Interviewer: The target is an ABC transporter from Paracoccaceae.

Target sequence: MRNNTGLSRRVFLSLAAAFAAAAIQPTRIWATMTMDAATNVVARLVGELYTVINSGRPEAQMYSEFEDLLDRYADMPIIAQSVLGADWRRASDGQRRTFVNVFKAYISRKYGSRFRDLVGGRIEVEGSRTIRSFFEVTSVAHLRGEAPFEIVWLVSDGSGEARIFNLIIEGINLRTTEAEEVGALLDRNRGDIDAMIADLRNAS

Starting minibinder: MADPYDDEEDVEEFRRDPPAREELPPNVQAFLARLKASGIRDFEAKYRLADELAEEFGLPNPALVDELVLHYII

The two are predicted to dock like this:
């Protein structure tokens, strides 16, 4: 009667492997819902951005409102960490928080200073696709007196909600560009993170 | 492969042109699978777990670990 213990581990393992392989494709409907969320987050941000642009508010108020949009729609901690790169690891918790806030304000001034150029224009959101672990949302900016150009928004839902963590404008990657500029500031300051933050606070 | 170059150049090439997940070495794929299985949503906690797991999976370069998390986990 001991031969009945011969129910093969191979058969059992084969069934488990076949079951795991058959489960490879259950995400198709979920990916479609997530792509809609990514597109909607960008469309909502674009709409609110144009409300700010068309408001006629003073420049400083416009930058403050842009910071509020970044807080709602972007993952500024991920962006800032990616921009600081390897030096993030040696930053204290206090330095990290300060850098995130100073970097957000810097981004707001740097890109917000160009908002006058968007007046009378529009940004048309075209669609999205999944890439690696996130979504690309493609849009076309139409500015007065200029040829249309592409803006690609990188969106992740890894935090539990859809948030923008990068832009690609005319093939130029925001994360890469800002990392190079912050890296240069840090090098100029001999790796002193506090000194680099002070320079970034004063940059425009 | 037995004669590694300066990791900074390898990380920079990876940053410019990250390969498809299926092209990654098996230890890297196992590392990413472990991070995905954690279910952690907080991005700082994801990077912290990645640092804790890096030695186990033979990933000594912290800059590469950060790029892996950014491109395949976030």
């Amino acid at each position: 009667m001991r031969n009945n213990t011969g129910l093969s581990r191979r058969v059992f393992l084969s069934l488990a492997a076949a079951f795991a392989a058959a489960a490879i494709q259950p995400t198709r409907i979920w990916a479609t819902m997530t792509m809609d969320a990514a597109t909607n987050v960008v469309a909502r941000l674009v709409g609110e951005l144009y409300t700010v642009i068309n408001s006629g508010r003073p420049e400083a108020q416009m930058y403050s409102e842009f910071e509020d949009l970044l807080d709602r729609y972007a993952d500024m901690p991920i962006i800032a960490q990616s921009v600081l790169g390897a030096d993030w690891r040696r930053a204290s918790d206090g330095q990290r928080r300060t850098f995130v806030n100073v970097f957000k304000a810097y981004i707001s001034r740097k890109y917000g200073s160009r908002f006058r150029d968007l007046v009378g224009g529009r940004i048309e959101v075209e669609g999205s696709r999944t890439i690696r672990s996130f979504f690309e949302v493609t849009s076309v900016a139409h500015l007065r007196g200029e040829a249309p150009f592409e803006i690609v928004w990188l969106v992740s839902d890894g935090s539990g909600e859809a948030r923008i963590f990068n832009l690609i404008i005319e093939g130029i990657n925001l994360r890469t560009t800002e990392a190079e500029e912050v890296g240069a500031l840090l090098d100029r300051n001999r790796g002193d993170i506090d000194a680099m933050i002070a320079d970034l606070r004063n940059a425009s | 492969m037995a004669d590694p170059y300066d990791d900074e150049e390898d990380v920079e090439e990876f940053r410019r042109d990250p390969p498809a997940r299926e092209e990654l070495p098996p230890n890297v794929q196992a590392f990413l699978a472990r991070l995905k299985a954690s279910g952690i949503r907080d991005f700082e906690a994801k990077y912290r777990l990645a640092d804790e797991l890096a030695e186990e999976f033979g990933l000594p370069n912290p800059a590469l670990v950060d790029e892996l998390v950014l491109h395949y986990i976030i």

All structures and outcomes here are computed predictions, with no binding measured.

The first mutant changes the binder's phenylalanine 43 to tyrosine, leucine 70 to phenylalanine and tyrosine 72 to phenylalanine. What happens?

Designer: The modelled interface improves, making this the incumbent, the best design so far and the base for further mutations. The starting binder cannot be placed reliably on the target. Now Tyr43, on helix 3, hydrogen-bonds to target Asp75 and rests against Ile78 and Ser159. On helix 4, Phe70 meets target Ser82, Phe165 and Arg175, while Phe72 lies against target Arg132. The mutations arrive together, so none gets individual credit.

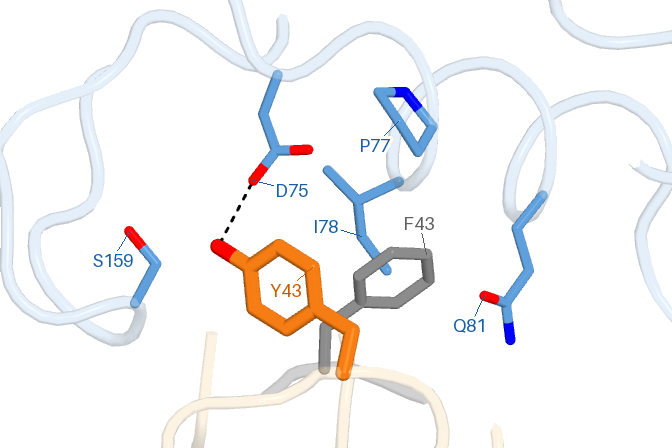
Phenylalanine 43 to tyrosine, with the old side chain gray, the new one orange, and target Asp75, Ile78 and Ser159 blue. Each close-up shows one of several predicted models, with close polar atoms joined by dashes; some don't hold up in repeat predictions, and the text doesn't count them.

Interviewer: What about lysine 46 to leucine with aspartate 66 to asparagine?

Designer: Predicted affinity falls sharply, and the binder's placement becomes uncertain. In the incumbent, Lys46 on helix 3 hydrogen-bonds to the backbone of target Gly158, and Asp66 on helix 4 forms a salt bridge with target Arg89. Leucine's side chain cannot donate that bond and asparagine lacks the charge, so either loss could matter.

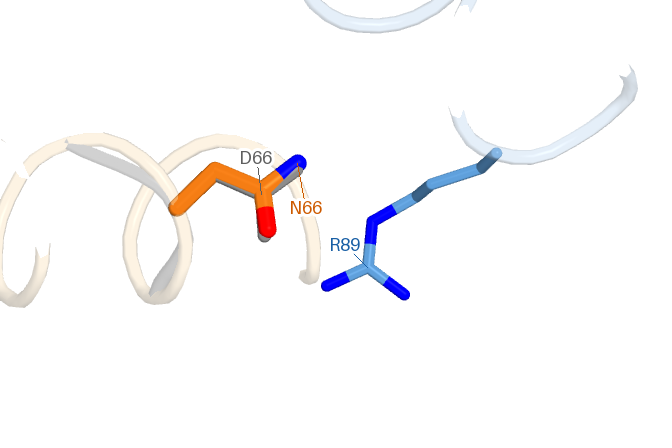
Aspartate 66 to asparagine, overlaid on the incumbent's pose beside target Arg89.

Interviewer: And tyrosine 43 to tryptophan, phenylalanine 70 to alanine and phenylalanine 72 to tyrosine?

Designer: This is a poorer predicted binder, with no dependable docking position. Alanine removes the ring that lies against target Phe165, and tryptophan may be too bulky beside target Ile78, but their effects cannot be separated from that of the hydroxyl added at binder position 72.

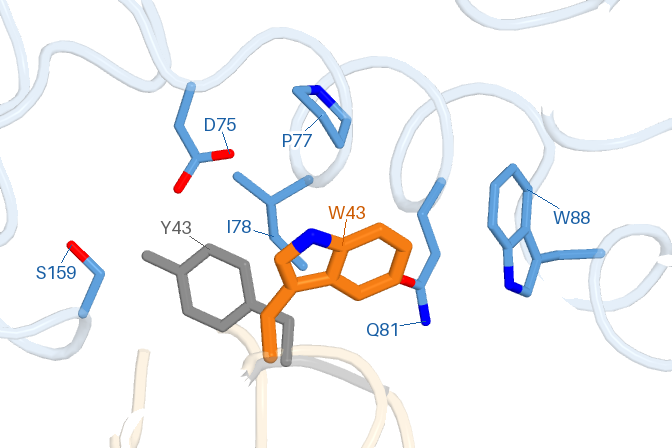
Tyrosine 43 to tryptophan, overlaid on the incumbent's pose near target Asp75, Pro77 and Ile78.

Interviewer: How does tyrosine 47 to arginine fare alone?

Designer: The modelled interface deteriorates, and the pose is no longer trustworthy. Binder Tyr47, on helix 3, sits against target Ile78 and Gln81. Arginine probably covers that surface less well than a ring, and it brings positive charge toward target Arg89 and Arg96.

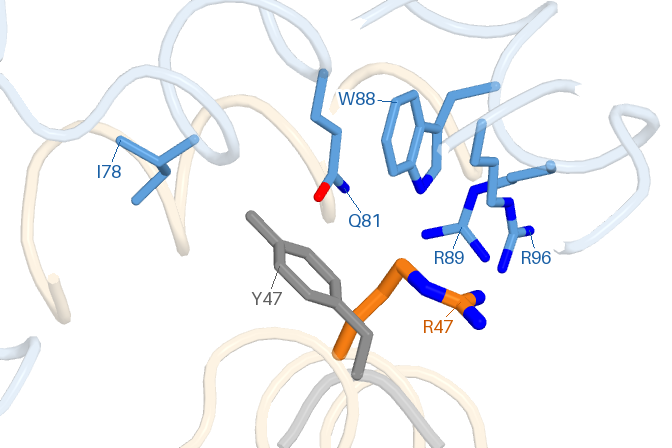
Tyrosine 47 to arginine, with target Ile78, Gln81, Arg89 and Arg96.

Interviewer: What does phenylalanine 70 to tyrosine do?

Designer: Predicted affinity rises greatly, and this mutant becomes the incumbent. The ring keeps its contacts with target Ser82, Phe165 and Arg175 and adds Ile78. The pose shifts, so binder Ile74 makes a backbone-to-backbone hydrogen bond with target Gly158, while binder Tyr43 leaves target Asp75 and Ser159 for Pro77. A ring with a hydroxyl plausibly suits this partly polar patch, though the gain may also come through the new seating.

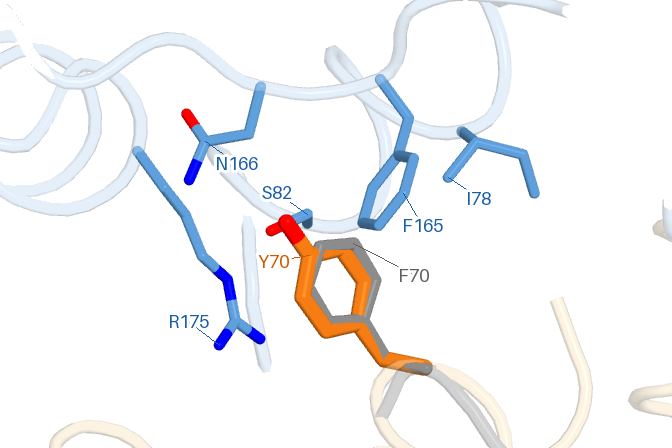
Phenylalanine 70 to tyrosine, among target Ile78, Ser82, Phe165, Asn166 and Arg175.

Interviewer: Next come tyrosine 43 to valine and phenylalanine 72 to glutamine. How do they compare?

Designer: They give a much poorer predicted binder that finds no convincing placement. The binder loses the ring against target Pro77 and Ile78 and the ring against target Arg132. Valine also tends to be unfavorable in helices, but which mutation does the damage is unresolved.

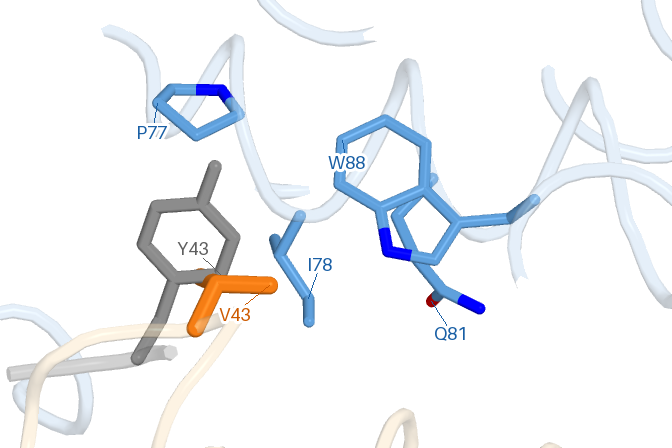
Tyrosine 43 to valine, near target Pro77, Ile78, Gln81 and Trp88.

Interviewer: What about glutamate 44 to phenylalanine?

Designer: The modelled interface deteriorates severely. Binder Glu44, on helix 3, sits near the like charge of target Asp93, whereas phenylalanine touches target Pro77 and Trp88. That sounds favorable, but the pose shifts: binder Tyr43 moves from target Pro77 back to Asp75 and Ser159, and binder Arg41 loses target Gly160. The new ring may be competing with Tyr43 for room.

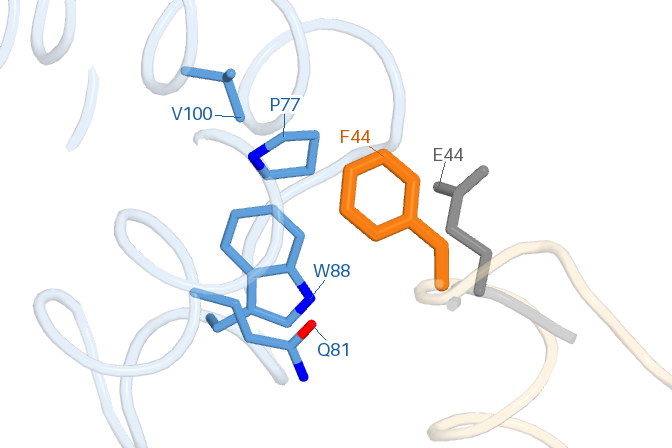
Glutamate 44 to phenylalanine, with target Pro77, Gln81, Trp88 and Val100.

Interviewer: And alanine 33 to aspartate, glutamate 44 to phenylalanine and histidine 71 to asparagine together?

Designer: Predicted affinity falls steeply. Binder position 33, on helix 2, has no lasting target contact either way, and the backbone bond from position 71, on helix 4, switches from target Arg132 to Ser133. Phe44 reaches target Trp88, Arg96 and Arg97, and binder Arg48 pairs with target Asp93. However, the pose shifts, separating binder Arg41 from target Ser159 and Gly160, and binder Arg15 from target Ser82. Those losses may outweigh the gains.

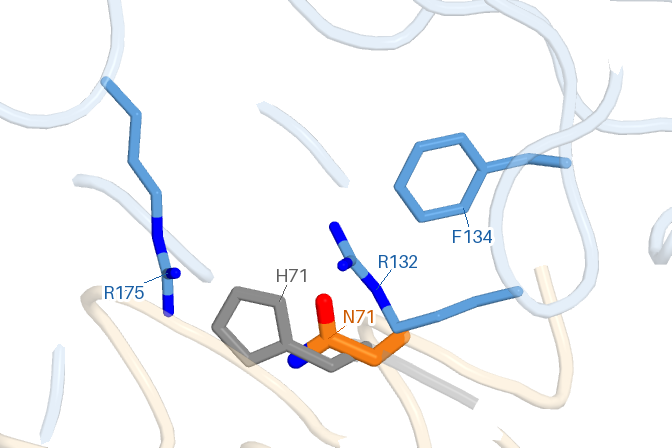
Histidine 71 to asparagine, near target Arg132, Phe134 and Arg175.

Interviewer: What does histidine 71 to asparagine do by itself?

Designer: It makes a poorer predicted binder. The backbone hydrogen bond to target Arg132 survives, but binder Ile74 loses its bond to target Gly158, and binder Arg15 comes away from target Arg175. The local contacts do not explain those more distant changes.

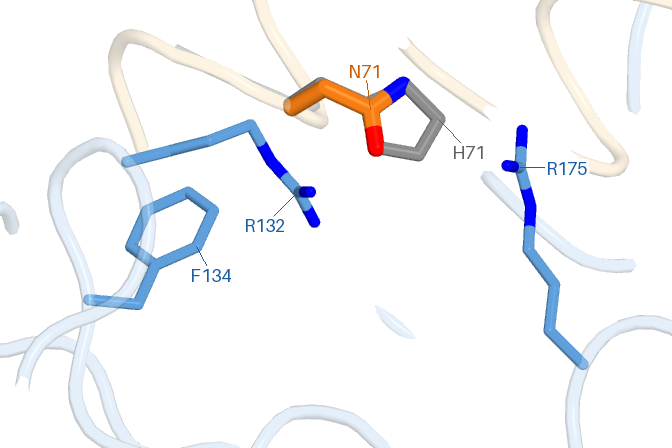
Histidine 71 to asparagine, with target Arg132, Phe134 and Arg175 alongside.

Interviewer: And lysine 46 to arginine?

Designer: Predicted affinity falls. Arginine keeps the charge and the bond to the backbone of target Gly158, yet other contacts rearrange. Binder Tyr47 trades target Gln81 for Arg89, and binder Pro18 and Phe72 lose contacts with target Arg132 and Ser133, respectively. New hydrogen bonds from binder Arg41 and Tyr43 apparently fail to compensate.

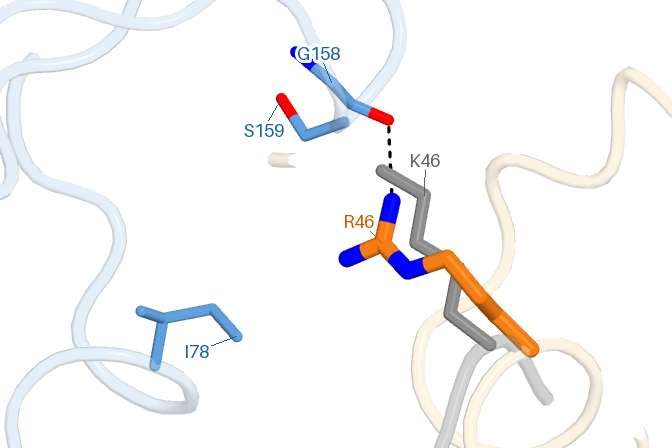
Lysine 46 to arginine, beside target Ile78, Gly158 and Ser159.

Interviewer: How about tyrosine 70 to leucine?

Designer: The modelled interface deteriorates badly, leaving no reliable pose. Binder Tyr70 spans target Ile78, Ser82, Phe165 and Arg175. Leucine is hydrophobic but lacks the flat face, reach and hydroxyl, which suggests that greasiness alone is insufficient here.

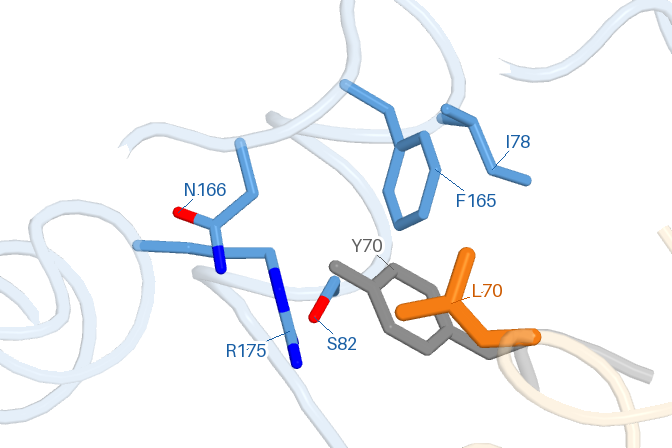
Tyrosine 70 to leucine, among target Ile78, Ser82, Phe165, Asn166 and Arg175.

Interviewer: What comes of tyrosine 47 to phenylalanine with histidine 71 to asparagine?

Designer: The mutant is a poorer predicted binder. Its ring at 47 moves from target Gln81 to Ile78, Asn71 keeps the backbone bond to target Arg132, and binder Arg41 loses target Ser159 and Gly160. Since Asn71 alone is already unfavorable, the missing hydroxyl need not be to blame.

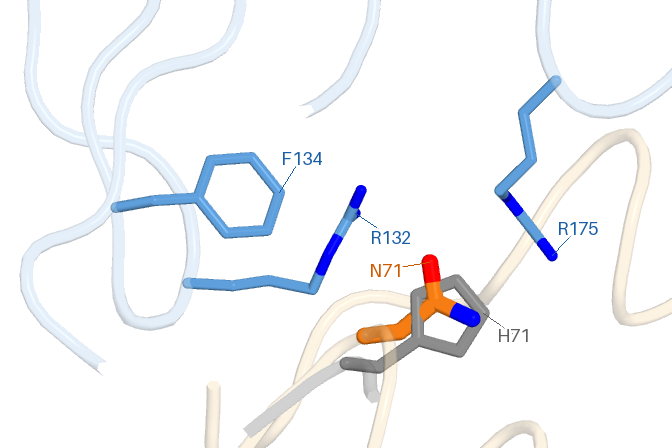
Histidine 71 to asparagine, shown with target Arg132, Phe134 and Arg175.

Interviewer: And tyrosine 43 to alanine with glutamate 44 to phenylalanine?

Designer: Predicted affinity rises, and both mutations pass into a new incumbent. Binder Ala43 still touches target Pro77 and Ile78, while Phe44 settles against target Trp88, Arg96, Arg97 and Val100. The like-charge pairing with target Asp93 is gone, and binder Arg48 forms a salt bridge there. Binder Tyr47 also gains a hydrogen bond to target Gln81. Because Phe44 is harmful alongside Tyr43, the likely reading is that a smaller neighbor lets the ring fit without displacing the binder.

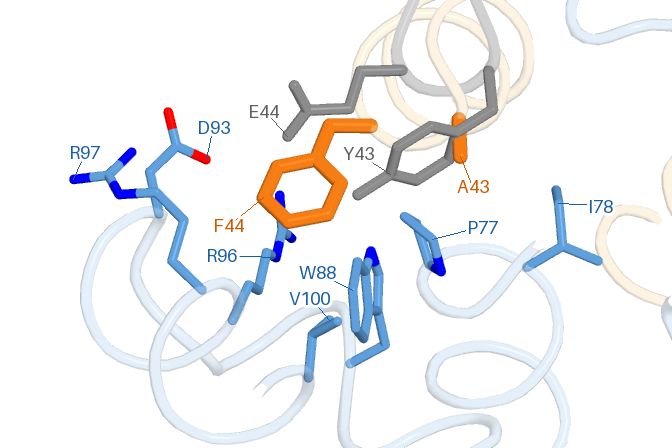
Tyrosine 43 to alanine and glutamate 44 to phenylalanine, with target Pro77, Ile78, Trp88, Asp93, Arg96, Arg97 and Val100.

Interviewer: What about glutamate 55 to arginine, histidine 71 to asparagine and isoleucine 73 to valine?

Designer: Predicted affinity is about level, so the incumbent stays. Binder position 55, on helix 3, makes no persistent contact with either charge, and position 73, on helix 4, only grazes target Ser133 and Gly158. Asn71 keeps the incumbent's backbone bond, now to target Ser133, and adds packing and a hydrogen bond with target Arg132, without evident net benefit.

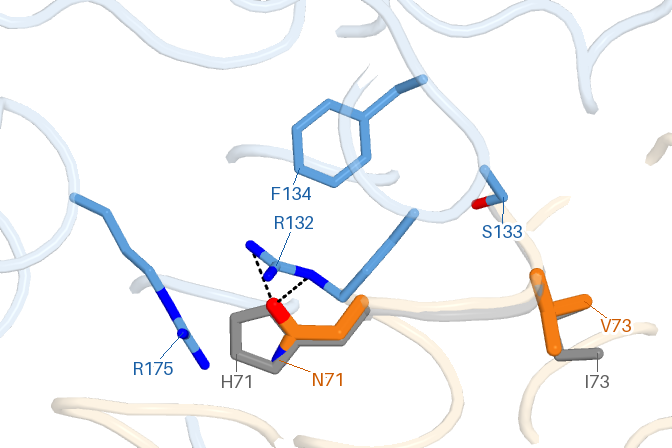
Histidine 71 to asparagine and isoleucine 73 to valine, near target Arg132 and Ser133.

Interviewer: Suppose tyrosine 47 to phenylalanine accompanies histidine 71 to asparagine and isoleucine 73 to valine?

Designer: The modelled interface is no better or worse to speak of. Binder Phe47 loses the hydrogen bond to target Gln81 but lies against both it and Ile78. Asn71 bonds to target Arg132, and Val73 remains peripheral. These changes may be individually minor or may offset each other.

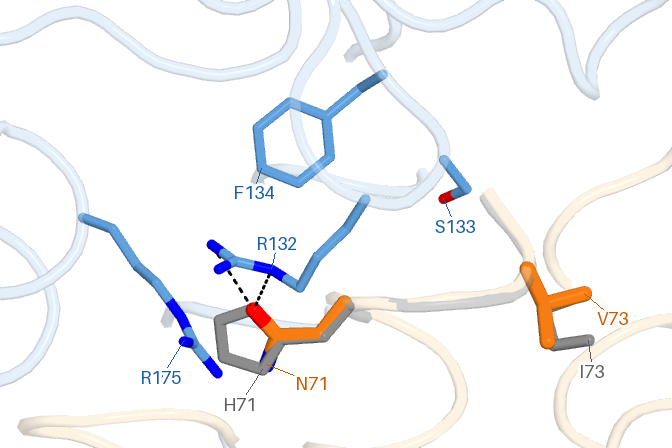
Histidine 71 to asparagine and isoleucine 73 to valine, with target Arg132, Ser133 and Phe134.

Interviewer: And tyrosine 47 to phenylalanine with phenylalanine 72 to tyrosine?

Designer: Predicted affinity holds roughly steady. Binder Phe47 again covers target Ile78 and Gln81, Tyr72 rests on target Arg132 as phenylalanine does, and binder Asp66 picks up a hydrogen bond to target Gln81. At both mutated positions, the ring seems to matter more than the hydroxyl.

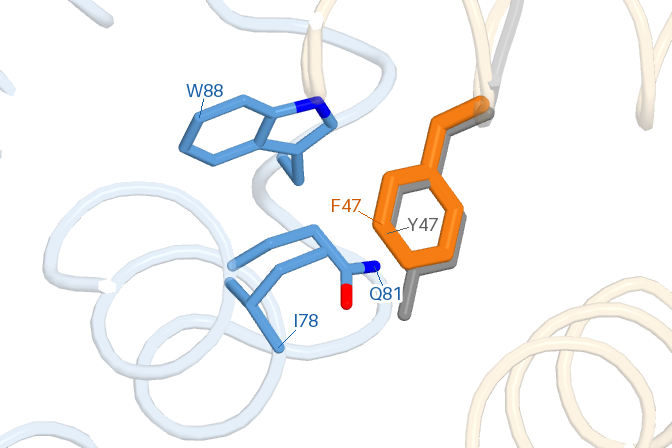
Tyrosine 47 to phenylalanine, beside target Ile78, Gln81 and Trp88.

Interviewer: How do tyrosine 47 to phenylalanine and histidine 71 to asparagine fare on this incumbent?

Designer: They give a comparable predicted binder, and neither is kept. Binder Phe47 touches target Gln81 without the hydrogen bond, while Asn71 adds bonding and packing with target Arg132. The same pair is unfavorable before positions 43 and 44 change, so its effect appears to depend on the surrounding interface.

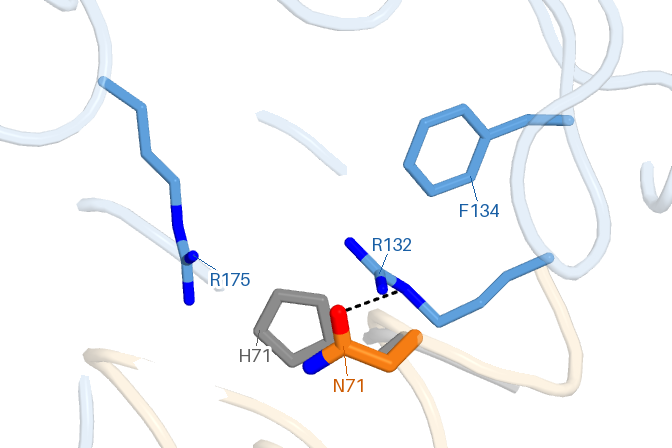
Histidine 71 to asparagine, beside target Arg132, Phe134 and Arg175.

Interviewer: What about phenylalanine 44 to leucine, aspartate 51 to glutamate and glutamate 67 to aspartate?

Designer: Predicted affinity falls a long way. Binder Leu44 touches target Pro77 and Trp88 but misses Arg96, Arg97 and Val100. Glu51, on helix 3, keeps the salt bridge to target Arg89 and adds Arg96, and Asp67, on helix 4, still pairs with target Arg175. Binder Tyr70 loses a hydrogen bond to target Asn166. That loss and the reduced packing at 44 are plausible causes, though no mutation is isolated.

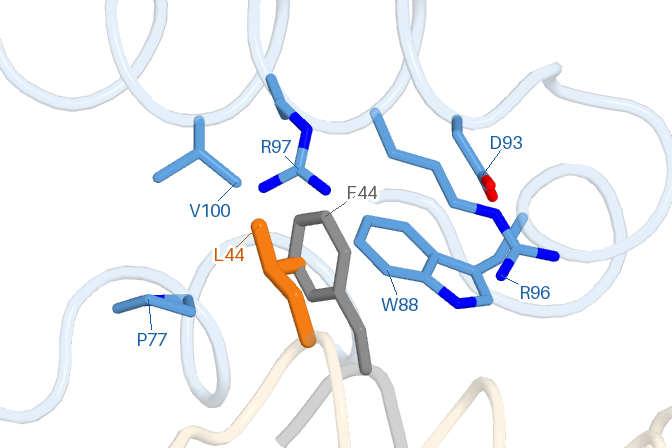
Phenylalanine 44 to leucine, with target Pro77, Trp88, Arg96, Arg97 and Val100.

Interviewer: Which design is best overall?

Designer: The incumbent, a far better predicted binder than the start, with a confidently modelled interface. Its net mutations are phenylalanine 43 to alanine, glutamate 44 to phenylalanine, leucine 70 to tyrosine and tyrosine 72 to phenylalanine.

Final sequence: MADPYDDEEDVEEFRRDPPAREELPPNVQAFLARLKASGIRDAFAKYRLADELAEEFGLPNPALVDELVYHFII

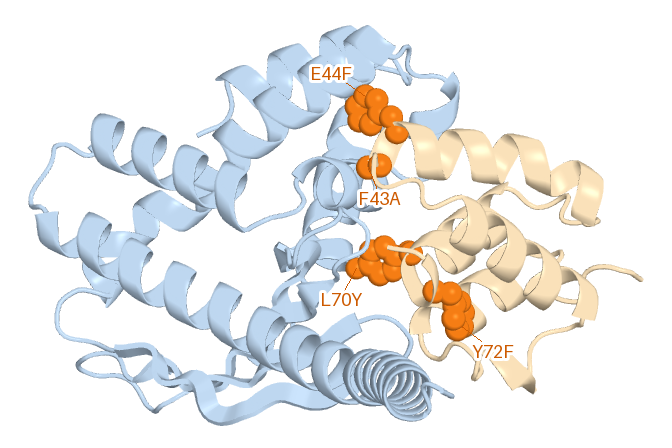
The whole final complex, with the target pale blue, the binder pale orange and side chains that differ from the start as orange spheres.

Interviewer: So what does this target want from a binder?

Designer: The predictions favor aromatic rings on helices 3 and 4. The clearest case is tyrosine at 70, against target Ser82, Phe165 and Arg175 and hydrogen-bonded to Asn166. Phenylalanine at 44 suits the patch around target Trp88 when paired with a small alanine at 43. Either phenylalanine or tyrosine appears acceptable at 47, by target Gln81, and at 72, by target Arg132.

Around those rings, the favored design answers the target's charges: binder Asp51 and Asp66 pair with target Arg89, binder Glu67 with target Arg175, and binder Arg48 with target Asp93. Binder Lys46 and the backbone of Ile74 hold the target's loop at Gly158.

The predictions argue against leucine at 70, arginine at 46 or 47, and phenylalanine at 44 beside tyrosine at 43. Less certainly, because the mutations come in groups, they discourage removing the ring at 44 or 72, or the charges at 46 and 66. Above all, they favor choosing neighboring side chains together, since an attractive local contact can shift the rest of the interface.